# Side-chain requirements of a minibinder against Enterococcus helicase BlpT

The target is helicase BlpT from Enterococcus, represented by a sequence that may be a single domain. Its site combines helical residues from Glu57 to Lys94 with a loop around Ser70 and a stretch from Leu97 to Ile105. The starting design, an 82-residue minibinder, meets this surface with its second and third helices.

Target sequence: MSEMKLGIRYLEELQKAFSHRLLQTSDEIKFAESLKDCLKQVKQQEKVDNRYYISFERFYQQASLLIGLSTLQLSDEEKQDWLAFRKWHEEVVKPNLHLYGPVII

Starting binder sequence: MKNKIDRKKLIQIFQQAAKKLKKIAKEIAKNEDDKERLDSIYDFFDSQAEQLEQAPENYHEFFLKQYLKFYPLLLKFWENRQ

Co-folded model of the target and the binder:
């Protein structure tokens, strides 16, 4: 159970680091909004189930596109938290994710 | 039911996209930041292929639309970075 919540800690640290930015570009705004929405959704959920993992998957896919598609460059602080989240996603989210339809991003 | 393209072909489309982006990355990535960005893109397309393993057939058109939406944009962005 505590392993299942590490993603929240990584994303909280990422949000803290990202909050130091003055958000000026649409990509920065989209990244911050997607992260905020993910944290709101996963913190509101009482149990770790498929809906919990879908919330992380939505952010993961949105963030992966923004990082890969745009000139958004993560700071060293942000990058460490993002890479920790990516590893956690690979080890925890992917094995437990069951999709009966697409993740909407 | 929409049967225009089967599950295996859709999975191959996403896997081929991930492979092509990694090939471009090897040609133009100059630092660890570029490699990390391209790994993230690879993971996105690989995740689409994994979702297709489980997705019902009525969602195949949605996955095709996602491919058509994002793959050309990613190619343009990375081919322009030099």
């Amino acid at each position: 159970m505590s392993e299942m919540k590490l993603g929240i800690r990584y994303l909280e640290e990422l949000q803290k680091a990202f909050s130091h930015r003055l958000l000026q570009t649409s990509d920065e705004i989209k990244f911050a909004e997607s992260l905020k929405d993910c944290l709101k959704q996963v913190k509101q959920q009482e149990k770790v189930d498929n809906r919990y993992y879908i919330s992380f998957e939505r952010f993961y896919q949105q963030a992966s596109l923004l990082i890969g598609l745009s000139t958004l460059q993560l700071s060293d602080e942000e990058k460490q938290d993002w890479l920790a989240f990516r590893k956690w996603h690979e080890e925890v989210v992917k094995p437990n994710l069951h999709l009966y339809g697409p993740v909407i991003i | 039911m929409k049967n225009k393209i089967d599950r295996k072909k859709l999975i191959q489309i996403f896997q081929q996209a991930a492979k092509k982006l990694k090939k471009i990355a090897k040609e133009i990535a100059k630092n660890e930041d570029d490699k990390e960005r391209l790994d993230s893109i690879y993971d996105f397309f690989d995740s689409q292929a994994e979702q297709l393993e489980q997705a019902p057939e009525n969602y195949h058109e949605f996955f095709l639309k996602q491919y058509l939406k994002f793959y050309p944009l990613l190619l343009k962005f990375w081919e322009n970075r030099q």

None of these binders has been made or assayed, so all structures and outcomes are computed. Each candidate mutates the current lead, initially the starting design, and is compared with it.

## 1. Arg37Asn, Asp43Val and Gln54Leu

As long as these helix 2 mutations are included, the binder is predicted to underperform the current lead. Arg37 originally hydrogen-bonds to the target backbone at Ile67, Ser70 and Leu72, Asp43 engages target Tyr60 and Arg86, and Gln54 grazes target Leu99. No reliable pose emerges, so lost polar anchoring is only a plausible explanation.

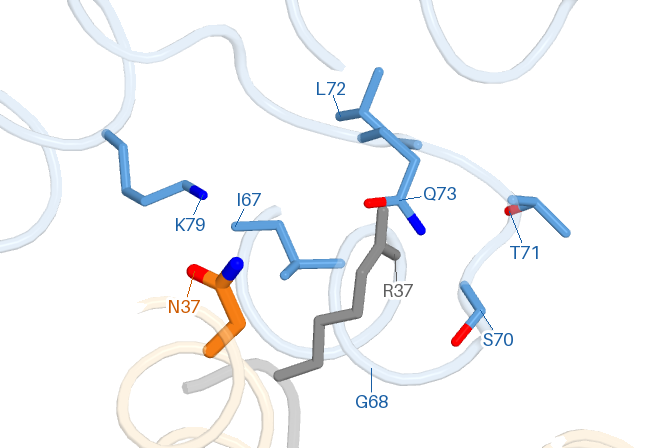
Arg37Asn near target Ile67, Ser70 and Leu72, with the old side chain gray, the new one orange and target residues blue. Here and below, any dashes link polar atoms that lie close in one sampled model; the description keeps to bonds found in a majority of the models.

## 2. Asp33Glu

Evaluated for its computed effect on binding, Asp33Glu is unfavorable. In helix 2, Asp33 hydrogen-bonds to target Gln73 and forms a salt bridge with target Lys79. Glutamate keeps the charge and may fit less well for being longer, but its placement is too uncertain to tell.

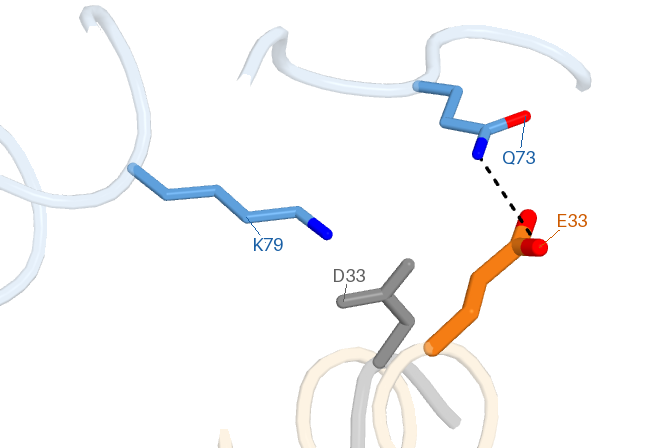
Asp33Glu beside target Gln73 and Lys79.

## 3. Glu36Phe and Gln51His

Predicted binding increases greatly with these helix 2 mutations. Where Glu36 rests on target Leu83, phenylalanine also reaches target Ile67, Leu74, Lys79 and Trp82, a largely nonpolar pocket suited to a ring. His51 preserves glutamine's contact with target Leu99 and adds packing and a hydrogen bond to target Glu57. Binder Asp39 gains a salt bridge with target Arg86. Both mutations are carried forward, their separate contributions unresolved by this comparison.

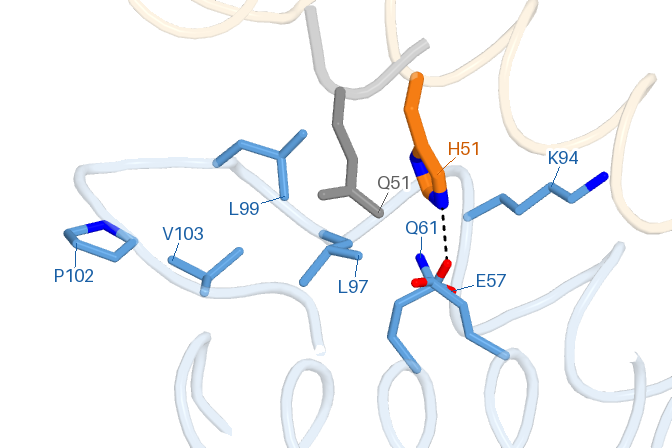
Gln51His near target Glu57 and Leu99.

## 4. Arg37Tyr, Ile41Arg and Phe62Tyr

This combination is classified as strongly affinity-reducing in the prediction. Tyr37 bonds to the backbone of target Leu74 but gives up arginine's bonds at target Ile67, Ser70 and Leu72. Arg41 trades isoleucine's packing on target Leu65 for a bond to target Gly68, bringing charge beside target Leu69. In helix 3, Tyr62 packs against target Pro102 and Ile104, improving on a glancing contact. The helix 2 changes seem the likelier liabilities.

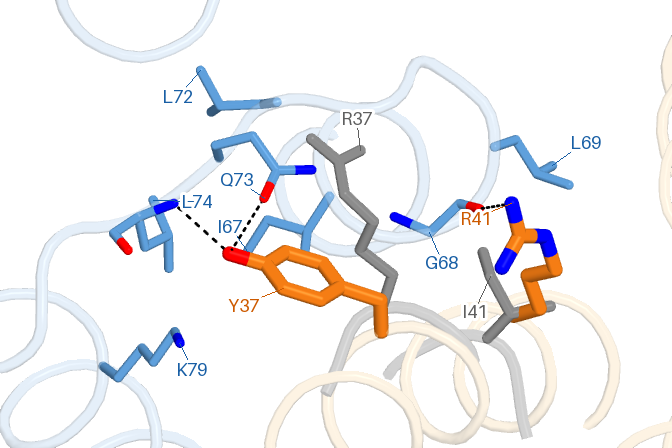
Arg37Tyr and Ile41Arg near target Ile67, Gly68, Leu69 and Leu74.

## 5. Gln48Ile and Phe70Ile

With these mutations, the binder is expected to fall far behind the current lead. Position 48 only brushes target Gln61 before and after. Phe70 in helix 3 lies against target Leu65, which isoleucine scarcely reaches, suggesting that this hydrophobic patch needs a larger side chain.

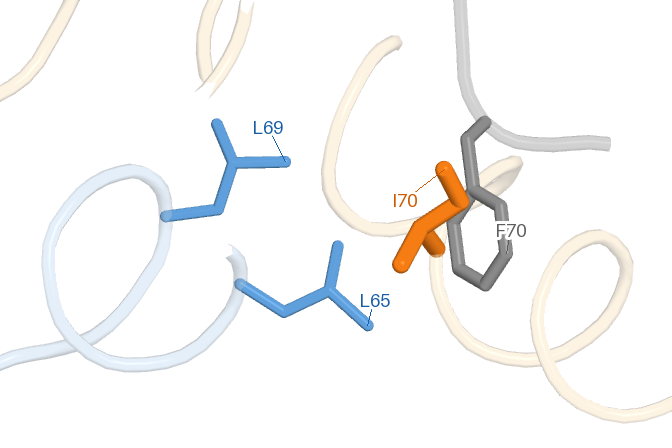
Phe70Ile opposite target Leu65 and Leu69.

## 6. His51Gln

The computed verdict on this reversion is unfavorable. Glutamine retains the hydrogen bond to target Glu57 and the contact with target Leu99, but loses histidine's packing on Glu57. This isolated change supports histidine at 51, probably because its ring offers a flat surface as well as a polar group.

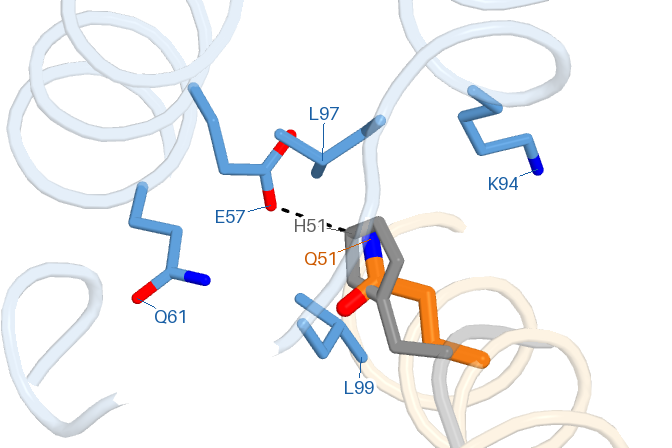
His51Gln beside target Glu57 and Leu99.

## 7. Phe44Tyr and Glu50Trp

Modelled binding rises sharply with this helix 2 pair. Tyr44 packs on target Gln61, Ser64 and Leu65, just as phenylalanine does. Trp50 replaces a salt bridge to target Lys94 with packing against Lys94 and Pro95, and removes a negative charge near target Glu90. Binder Asn58 and Tyr59 also gain bonds to the target backbone at Gly101 and Pro102, respectively. The contacts point toward position 50, although neither mutation is isolated. Both join the current lead.

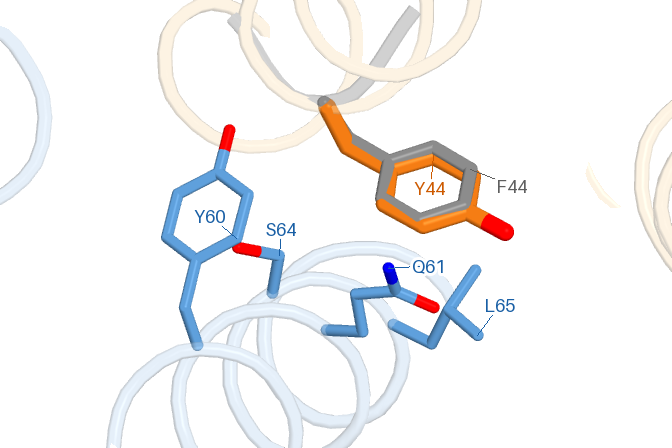
Phe44Tyr against target Tyr60, Gln61, Ser64 and Leu65.

## 8. Ile13Leu

Ile13Leu is classed as affinity-enhancing by prediction and is retained. Neither side chain at this helix 1 position touches the target steadily. Binder Ser40, Ile41 and Phe77 gain packing on target Ile67, Leu69 and Ser70, respectively, while other contacts lapse. An adjustment within the binder is possible, but the contacts do not establish the cause.

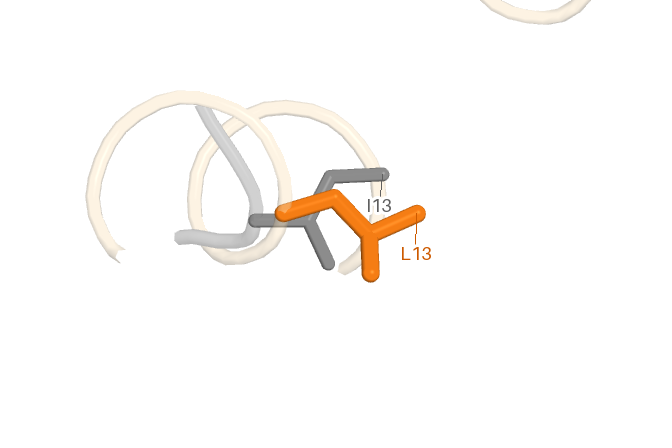
Ile13Leu, with no target residue near enough to be drawn.

## 9. Asp33Glu and Phe63Tyr

A binder carrying these mutations is predicted to trail the current lead. Glu33 keeps the salt bridge with target Lys79 but loses the hydrogen bond to target Gln73. In helix 3, Tyr63 moves from phenylalanine's place on target Leu99 to target Pro102. Either change could be responsible.

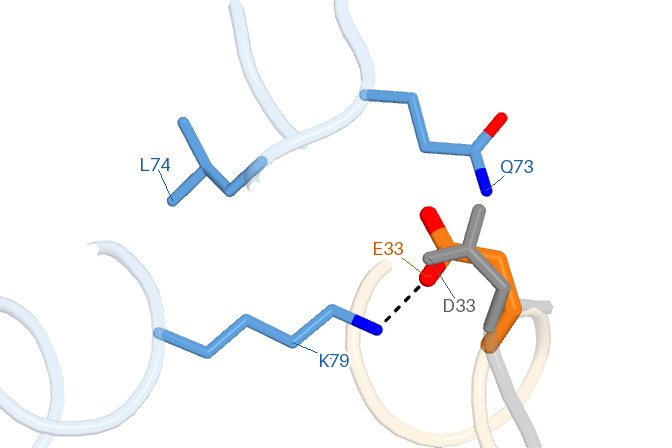
Asp33Glu near target Gln73, Leu74 and Lys79.

## 10. Asp39Gln and His51Gln

The modelled effect of this pair is strongly unfavorable. Neutral Gln39 in helix 2 still touches target Arg86 but cannot form aspartate's salt bridge. Gln51 adds a hydrogen bond to target Gln61 yet again loses packing on target Glu57. The missing charge pair may compound the cost of that reversion.

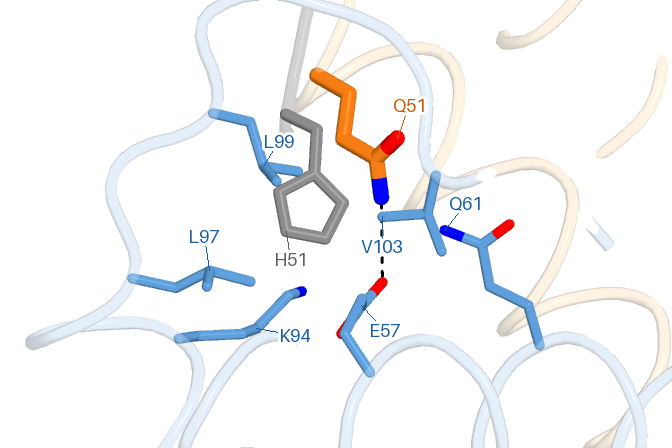
His51Gln near target Glu57, Gln61 and Leu99.

## 11. Leu21Ile, Arg37Lys and Gln48Met

Predicted binding improves with these mutations. Position 21 in helix 1 makes no steady target contact in either form. Lys37 keeps arginine's bonds to the target backbone at Ile67 and Ser70 and restores the one at Leu72, consistent with a long cationic donor suiting these carbonyls. Met48 exchanges a hydrogen bond to target Gln61 for packing, and binder Ser47 gains bonds to target Tyr60 and Lys94. All three are carried forward, with no single one credited.

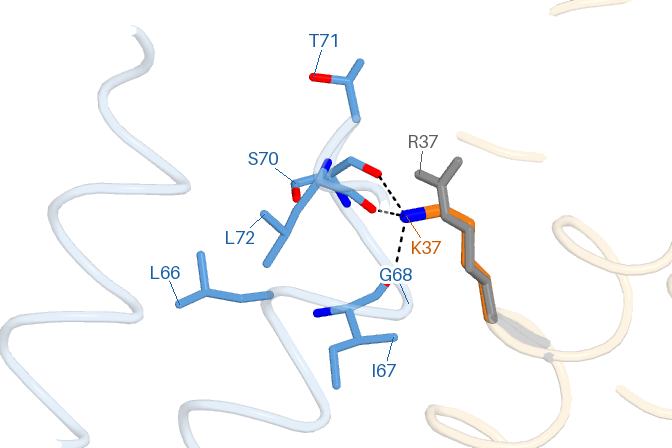
Arg37Lys beside target Ile67, Ser70 and Leu72.

## 12. Asp39Gln and Trp50Asp

The prediction classifies this pair as affinity-reducing. Gln39 again forfeits the salt bridge with target Arg86. Asp50 forms one with target Lys94 in place of tryptophan's packing, while binder Asp43 loses its bonds to target Tyr60. The new charge pair apparently fails to cover these losses.

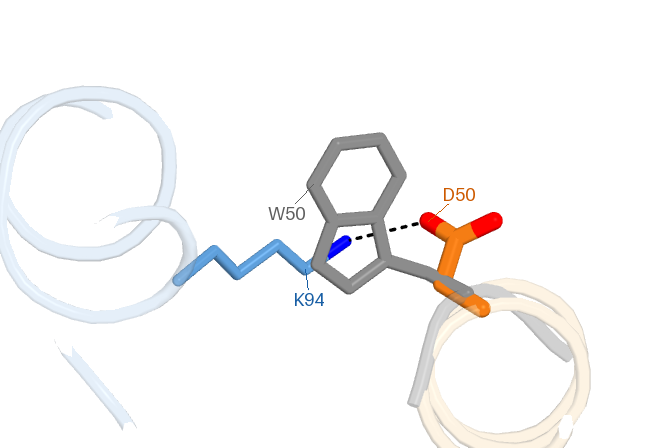
Trp50Asp next to target Lys94.

## 13. Trp50Asp and Phe63Tyr

As long as both are present, the binder is expected to underperform the current lead by a wide margin. Asp50 now hardly reaches target Lys94, and Tyr63 leaves target Leu99, merely skimming target Tyr100 and Gly101. Losing both aromatic contacts plausibly loosens this end of the interface.

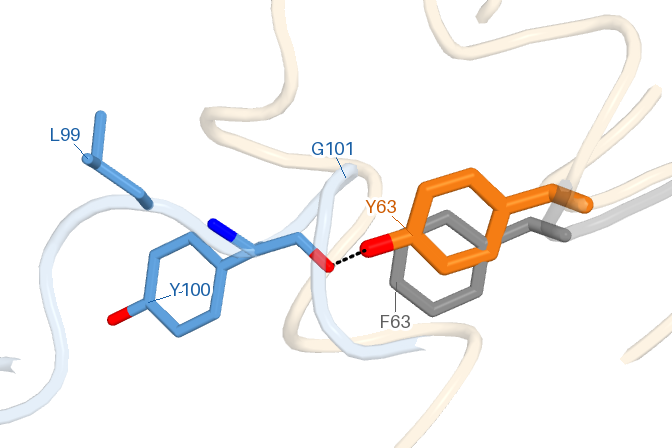
Phe63Tyr near target Leu99, Tyr100 and Gly101.

## 14. Asp33Glu and Phe70Tyr

The computed effect of this pair is about neutral, and the current lead stands. Glu33 again holds target Lys79 without the hydrogen bond to target Gln73. Tyr70 preserves phenylalanine's packing on target Leu65 and Leu69. Either both changes are tolerated here, or tyrosine offsets a cost from glutamate.

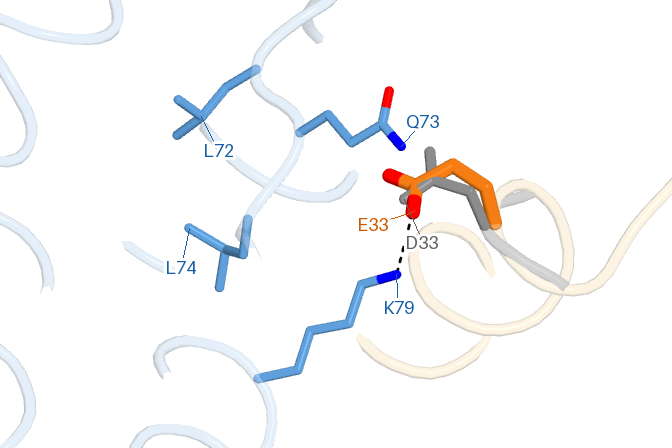
Asp33Glu beside target Gln73 and Lys79.

## 15. Asp43Glu, Tyr59Phe and Phe77Met

Modelled binding drops steeply with these mutations. Glu43 reproduces aspartate's contacts. In helix 3, Tyr59 packs on target Leu99, Tyr100 and Val103 and bonds to the target backbone at Tyr100 and Pro102, whereas Phe59 makes no lasting contact. Met77 keeps target Leu69 and Ser70 but loses Thr71. The missing tyrosine hydroxyl is the likeliest cause, though it is not tested alone.

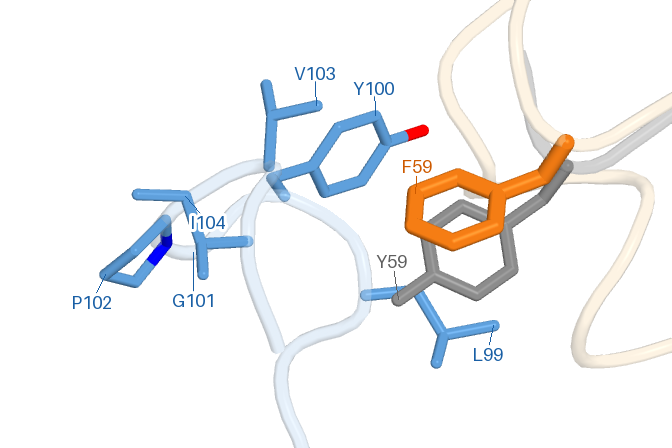
Tyr59Phe near target Leu99, Tyr100, Pro102 and Val103.

## 16. Asp33Leu and Phe36Glu

This pair is predicted to be strongly affinity-reducing. Leu33 loses aspartate's hold on target Gln73 and Lys79. Glu36 forms its own salt bridge with Lys79 but abandons target Ile67, Leu74, Trp82 and Leu83. Each position appears to receive chemistry better suited to the other.

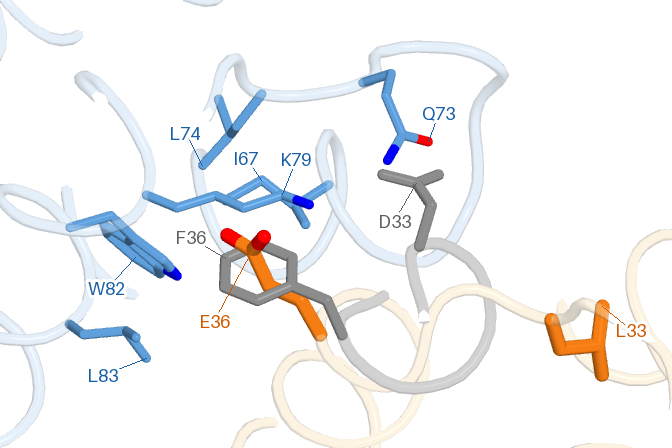
Phe36Glu and Asp33Leu near target Gln73, Lys79, Trp82 and Leu83.

## The final design and what the target favors

The best design is candidate 11, predicted to bind far better than the start, with a confidently modelled interface. It carries Ile13Leu, Leu21Ile, Glu36Phe, Arg37Lys, Phe44Tyr, Gln48Met, Glu50Trp and Gln51His.

Final binder sequence: MKNKIDRKKLIQLFQQAAKKIKKIAKEIAKNEDDKFKLDSIYDYFDSMAWHLEQAPENYHEFFLKQYLKFYPLLLKFWENRQ

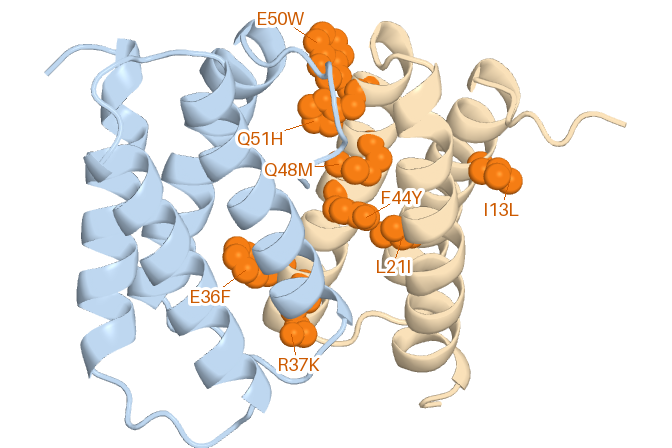
The final complex, with the target pale blue, the binder pale orange and side chains that differ from the start as orange spheres.

Although most mutations are assessed in groups, the predictions favor a consistent pattern. Binder helix 2 carries much of the interface, with Phe36 in the pocket beside target Trp82, an aromatic at 44 over target Leu65, Trp50 against target Lys94, and His51 at target Glu57. Its polar anchors are Asp33 for target Gln73 and Lys79, lysine or arginine at 37 for the target backbone around Ser70, and acids at 39 and 43 for target Arg86. In helix 3, the favored residues are Tyr59 and Phe63 by target Leu99, and aromatics at 70 and 77 by target Leu69.

The same predictions discourage acids in place of the rings at binder positions 36 and 50, charge at 41, neutral residues at 33, 37, 39 or 43, and a smaller side chain at 70. Even a hydroxyl appears to matter, since designs that remove it at 59 or add it at 63 fare worse.